The target is a baseplate J/gp47 family protein from Enterobacteriaceae, possibly a single domain of it: QQGRRILITAGPEDSYKYWTRTANQNIKDVNVYTPSPGIVEIRSLLENGDIPSDELLEQINSVLSATNIRPFTDKVLVKKPESIEYDIIIKYWINSSDKNRTTLIQSEVEKAIDEYKQWQRSVMGRDINPDEIIQRLKNAGAKRLEISSPVFNVVGETQVARERNINCQYAGLEDG

The starting design is a 71-residue minibinder: MVEELFEAYKELREKGEPPLNAAMMVFVEAKKRGLSDEELERLARLMYEYEKAQGTDVTLEQLRDVARNVR

The site combines three parts of the target: a loop near the N-terminus that includes Arg5, Ile6 and Ile8, a helix running through Pro12, Ser15, Tyr18 and Trp19, and a second loop around Asn68 and Ile69. The binder's helix 2 reaches all three, while its helix 1 lies beside the N-terminal loop. Every structure and binding outcome here is a computer prediction, not a measurement.

Round 1 makes two substitutions in the binder, E7G and P18L. Glu7, in helix 1, has no consistent contact with the target, whereas Pro18, in the loop before helix 2, rests against target Asn68 and Ile69. Predicted binding is reduced, and the starting design remains the current lead. The variant cannot be placed reliably on the target. Proline may hold the loop in a useful shape, and glycine may loosen helix 1, but the two effects cannot be separated.

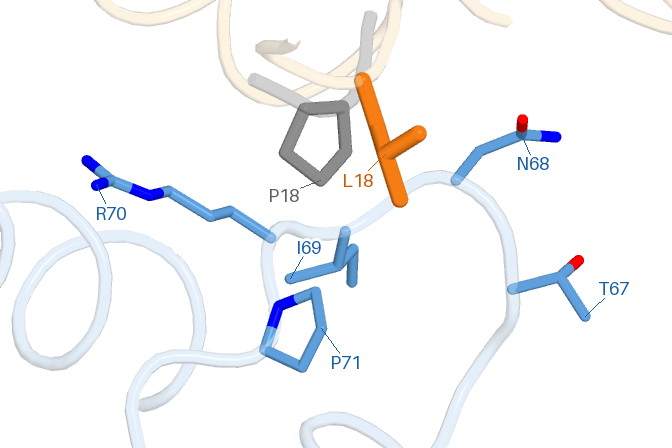
P18L beside the target loop from Thr67 to Pro71, with the old side chain in gray, the new one in orange and target residues in blue. Dashes in these pictures mark polar contacts in a single prediction; a bond that most other predictions lack is treated as absent in the text.

Round 2 puts two threonines into helix 1, E7T and E11T. Of the original glutamates, only Glu11 engages the target, through a salt bridge to Arg5. Predicted binding is essentially unchanged, and the pair is not kept. Neither threonine makes a lasting contact, which suggests that the salt bridge is worth little, as is common for charge pairs exposed to water.

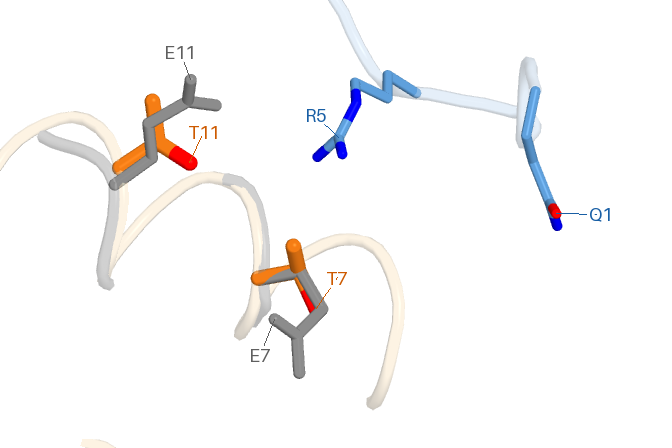
E7T and E11T, with target Gln1 and Arg5.

Round 3 tests D57T in a binder loop, where Asp57 uses its backbone to hydrogen-bond to target Asn68. The result is a predicted gain, and this variant becomes the current lead. Thr57 bonds to Asn68 through its side chain. A neutral hydroxyl may be a better partner for that amide than the earlier arrangement offered, and it avoids holding a negative charge near the interface.

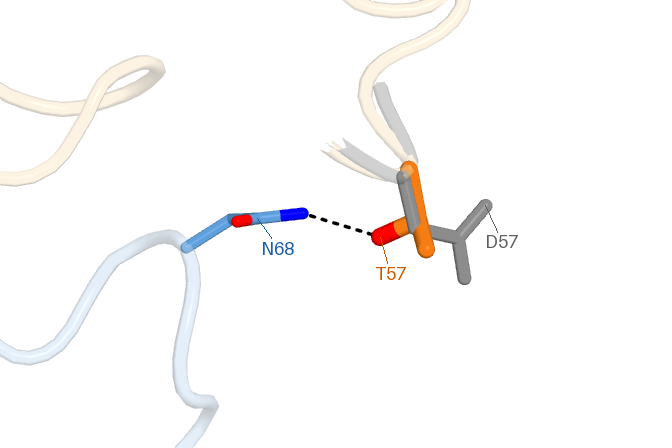
D57T next to target Asn68.

In round 4, R33Q replaces a helix 2 arginine that leans on target Ile6. Predicted binding stays about level, so Arg33 is retained. The shorter glutamine has no regular contact with the target, implying that the arginine's packing against Ile6 contributes little.

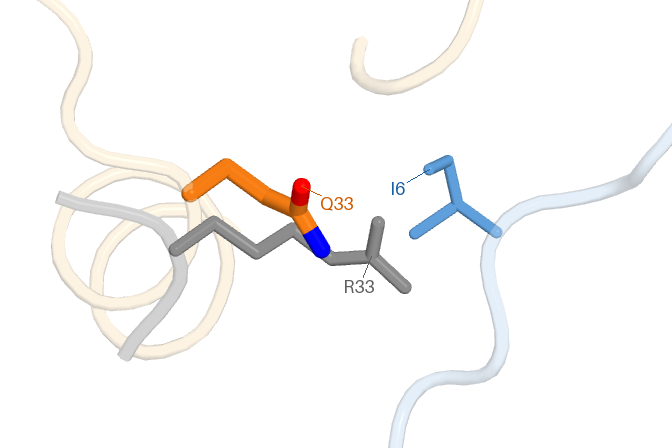
R33Q next to target Ile6.

Round 5 combines E29R with V58S. Glu29, in helix 2, lies against target Ile6 and Ile8, and the loop residue Val58 touches target Asn68. A large predicted loss follows, and both substitutions are discarded. No dependable bound arrangement emerges, so there are no new contacts to read. Arginine reverses the charge near a target segment carrying Arg4 and Arg5, while serine gives up nonpolar surface beside Asn68; either could be responsible.

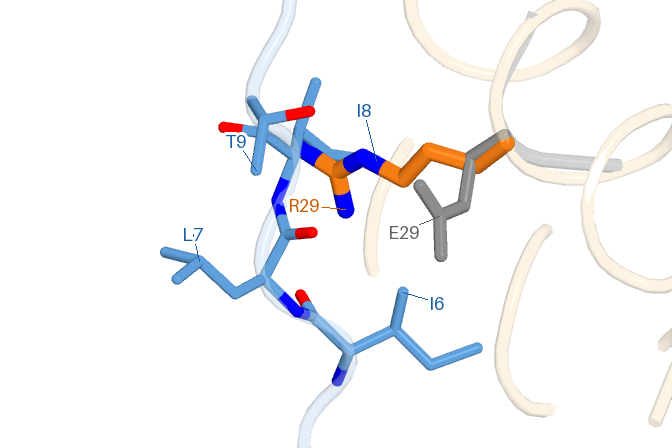
E29R, overlaid on the earlier design's pose, with target Ile6, Leu7, Ile8 and Thr9.

Round 6 introduces L5F, M24F and V66I. Leu5 in helix 1 contacts target Ile6, Met24 in helix 2 contacts target Ser15 and Tyr18, and Val66 in helix 4 only grazes target Tyr18 and Trp19. Predicted binding is improved, and all three join Thr57 in the current lead.

Phe5 still meets Ile6, Phe24 covers target Asp14 as well as Ser15 and Tyr18, and Ile66 settles against Trp19. Nearby, binder Asn21 gains packing against Ser15 and a hydrogen bond to the backbone of target Ile69, and binder Met25 reaches target Pro12. Binder Leu12 and Glu29 lose touch with target Ile8 and Ile6, respectively. Fuller nonpolar coverage of the target helix is a plausible explanation, although no single substitution can take the credit.

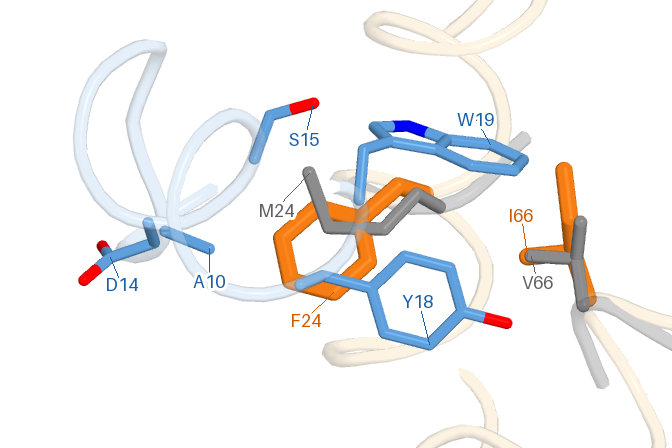
M24F and V66I, with target Asp14, Ser15, Tyr18 and Trp19.

Round 7 brings together L20I, F24Y and D65W. Leu20, early in helix 2, sits among target Trp19, Asn68 and Ile69 and shares a backbone-to-backbone hydrogen bond with Asn68. Phe24 covers target Asp14, Ser15 and Tyr18, and Asp65 in helix 4 just brushes Tyr18. Predicted binding is sharply reduced, and the current lead stands.

Ile20 and Tyr24 keep their predecessors' partners, Trp65 adds packing against Tyr18 and Trp19, and only the contact of binder Val28 with target Ala10 disappears. These contacts do not explain so large a loss. Altered branching at position 20, a hydroxyl at 24 and extra bulk at 65 are all possible causes.

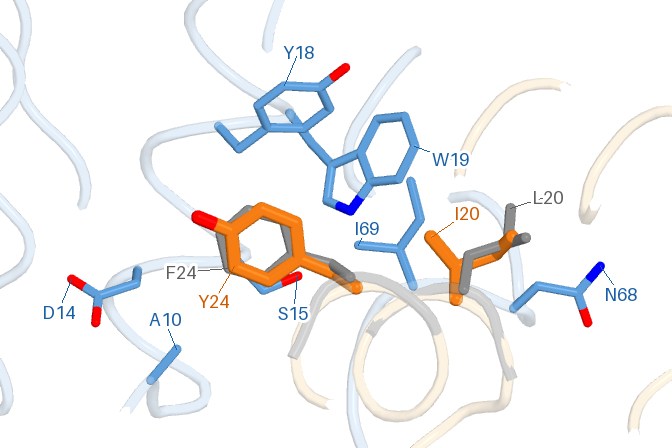
L20I and F24Y, with target Asp14, Ser15, Tyr18, Trp19, Asn68 and Ile69.

Round 8 alters helix 2 with L20T, N21A and M25Y. Leu20 lies between target Trp19 and the Asn68 loop. Asn21 hydrogen-bonds to target Ser15, Trp19 and the backbone of Ile69, and Met25 stretches along target Ala10, Gly11 and Pro12. The predicted loss is large, and none of the three is carried forward. The variant finds no convincing position on the target. Shrinking two central side chains while enlarging a third probably spoils the fit, though each one's share is unknown.

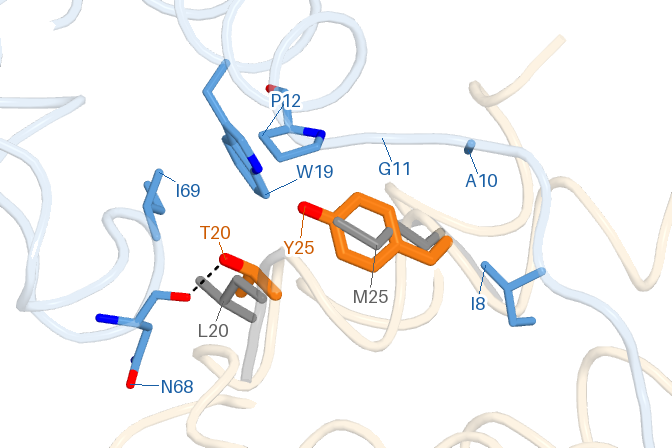
L20T and M25Y, with target Ala10, Gly11, Pro12, Trp19, Asn68 and Ile69.

Round 9 takes L20I alone, exchanging the leucine that touches target Trp19, Asn68 and Ile69 for its isomer. Predicted binding is greatly reduced, so Leu20 stays. This time the bound geometry is uncertain. The two residues have the same size and similar hydrophobicity, which points to shape: isoleucine branches next to the backbone and may fill this space less well. L20I could therefore account for the loss in round 7, although that does not clear the other two substitutions.

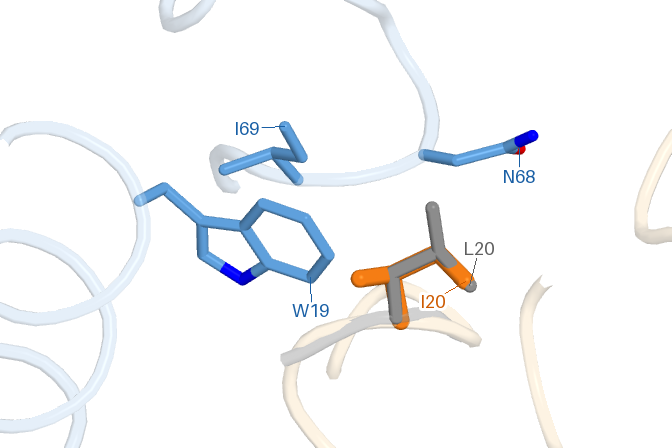
L20I among target Trp19, Asn68 and Ile69.

Round 10 makes P19D at the start of helix 2, where the proline rests on target Asn68. There is no appreciable change in predicted binding, and the current lead keeps Pro19. Asp19 hardly reaches Asn68, and its neighbors adjust. Binder Asn21 trades its Ser15 packing and its bond to Ile69 for a backbone bond with Asn68, Phe24 gains target Trp19, and Met25 loses target Gly11. These shifts may cancel out, and aspartate is generally comfortable in the first turn of a helix.

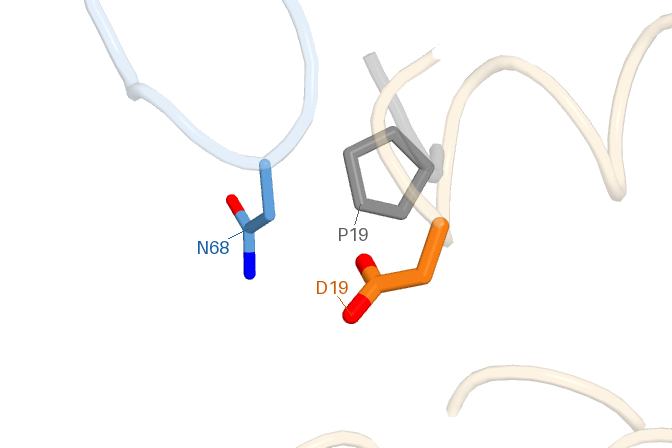
P19D next to target Asn68.

Round 11 tries E17I, F24N and V70Y. The loop residue Glu17 makes marginal contact with target Pro12, Phe24 lies over target Asp14, Ser15 and Tyr18, and Val70, near the binder's C-terminus, also touches Tyr18. The combination gives a large predicted loss and is set aside.

Ile17 finds no stable partner, Asn24 keeps Ser15 and Tyr18 but not Asp14, and Tyr70 swaps packing against Tyr18 for a hydrogen bond to the Asp14 backbone. Binder Ile66 picks up Tyr18, while Asn21 and Val58 lose their packing against target Ile69 and Asn68, respectively. Poorer nonpolar coverage of the target helix may be the cause, but no substitution is tested alone.

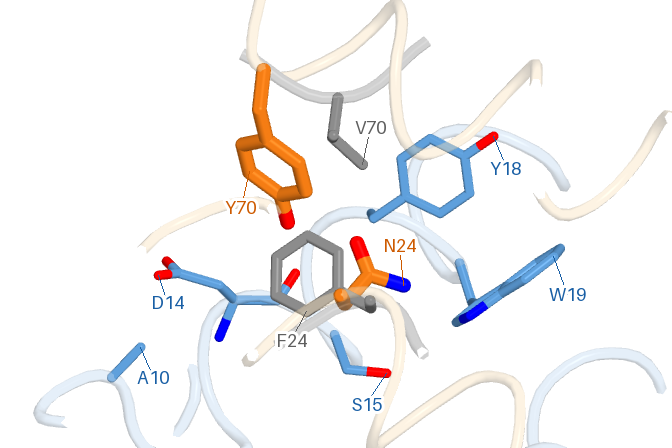
F24N and V70Y, with target Asp14, Ser15, Tyr18 and Trp19.

Round 12 pairs E17Y with N21F. Glu17 only skims target Pro12, while Asn21 makes hydrogen bonds to target Ser15, Trp19 and the Ile69 backbone. Predicted binding is improved, and both substitutions enter the current lead.

Tyr17 now lies against Pro12. Phe21 fits between the target's helix and second loop, touching Pro12, Ser15, Tyr16, Ile69 and Pro71, and its backbone bonds to Ser15. At target Thr9, binder Glu29 gains a hydrogen bond to the backbone as Lys32 loses its own bond. Aromatic rings often pack well against proline, so either new ring could contribute.

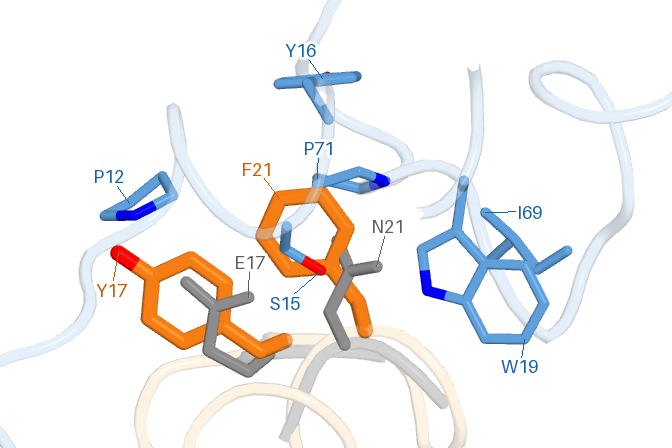
E17Y and N21F, with target Pro12, Ser15, Tyr16, Trp19, Ile69 and Pro71.

Round 13 introduces two tryptophans, E11W and L20W. Glu11 pairs with target Arg5, and Leu20 occupies its place by target Trp19, Asn68 and Ile69. Predicted binding falls steeply, and neither is adopted. Trp11 has no persistent contact, while Trp20 keeps the leucine's packing partners and the Asn68 bond but lacks its backbone bond to Trp19. Binder Phe21 loses its bond to target Ser15 and Val58 leaves Asn68, although Lys32 regains target Thr9. Because the salt bridge seemed dispensable in round 2, crowding at position 20 is the likelier cause.

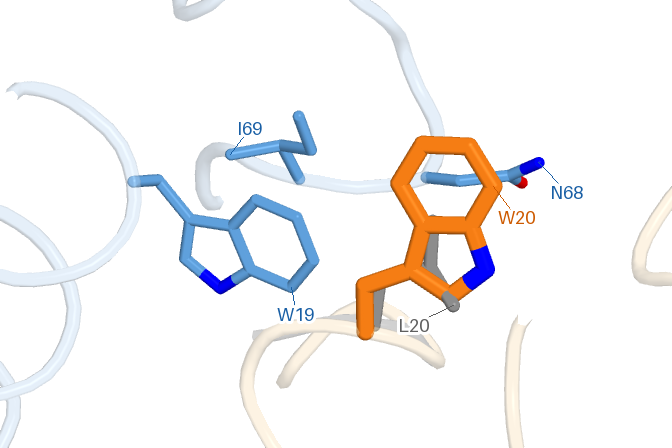
L20W among target Trp19, Asn68 and Ile69.

Round 14 tests F21S, removing the ring that contacts target Pro12, Ser15, Tyr16, Ile69 and Pro71. Predicted binding is about the same, and Phe21 remains in the current lead. Ser21 hydrogen-bonds to Ser15, and binder Lys32 bonds to target Thr9 as Glu29 releases that residue's backbone. A long list of contacts evidently need not mean a large contribution. Tyr17 may have supplied much of the gain in round 12, or the serine's hydrogen bond may compensate for the missing ring.

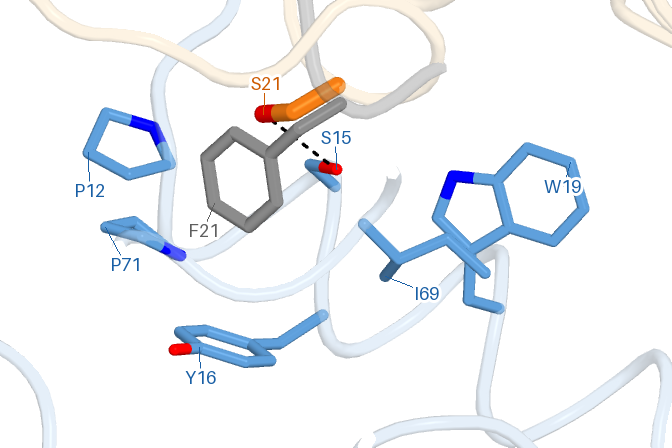
F21S, with target Pro12, Ser15, Tyr16, Trp19, Ile69 and Pro71.

Round 15 makes E4H in helix 1, where Glu4 touches target Ile6. This leaves predicted binding effectively unchanged, and the substitution is not kept. His4 holds on to Ile6, packs against target Arg4 and bonds to its backbone. Binder Lys32 and Arg33 also gain hydrogen bonds, to target Thr9 and the Leu7 backbone. Such bonds along a probably flexible segment may do little more than replace bonds to water.

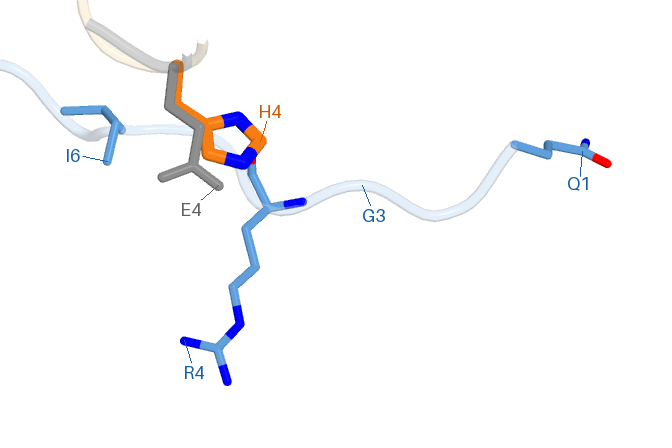
E4H, with target Gln1, Gly3, Arg4 and Ile6.

The best design overall is the one from round 12, carrying L5F, E17Y, N21F, M24F, D57T and V66I. Its predicted binding is greatly improved over the start, and its interface is modelled with confidence. Its sequence is: MVEEFFEAYKELREKGYPPLFAAFMVFVEAKKRGLSDEELERLARLMYEYEKAQGTTVTLEQLRDIARNVR

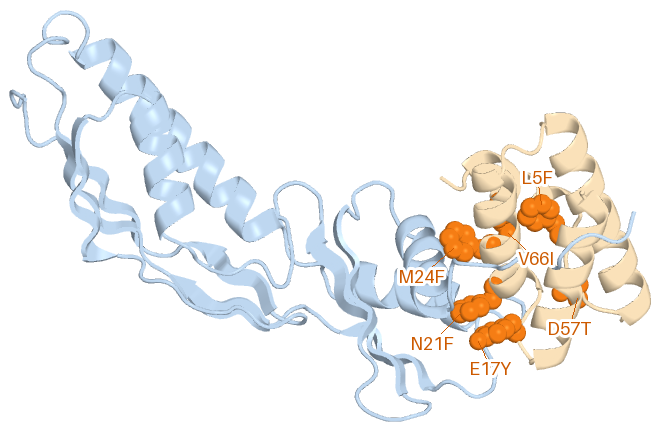
The whole final complex, with the target in pale blue, the binder in pale orange and the side chains that differ from the start as orange spheres.

For this target, the predictions most clearly favor leucine at binder position 20, set among target Trp19, Asn68 and Ile69 with its backbone bonded to Asn68. They also favor threonine at 57 as a neutral hydrogen-bond partner for Asn68. Along the target helix, they prefer aromatic and nonpolar coverage: Tyr17 against Pro12, Phe24 over Asp14, Ser15 and Tyr18, and Ile66 against Trp19, although these preferences, like Phe5, come from combined substitutions. Position 21 accepts either a phenylalanine ring or a small serine that bonds to target Ser15.

The predictions argue against isoleucine at 20, and variants with threonine or tryptophan there also fare poorly. Pro18, Phe24, Met25, Glu29, Val58 and Val70 are prudent to keep, since each was replaced only in combinations that reduced predicted binding. Positions 4, 11, 19 and 33 appear more tolerant, and extra polar contacts to the target's N-terminal loop bring little predicted benefit.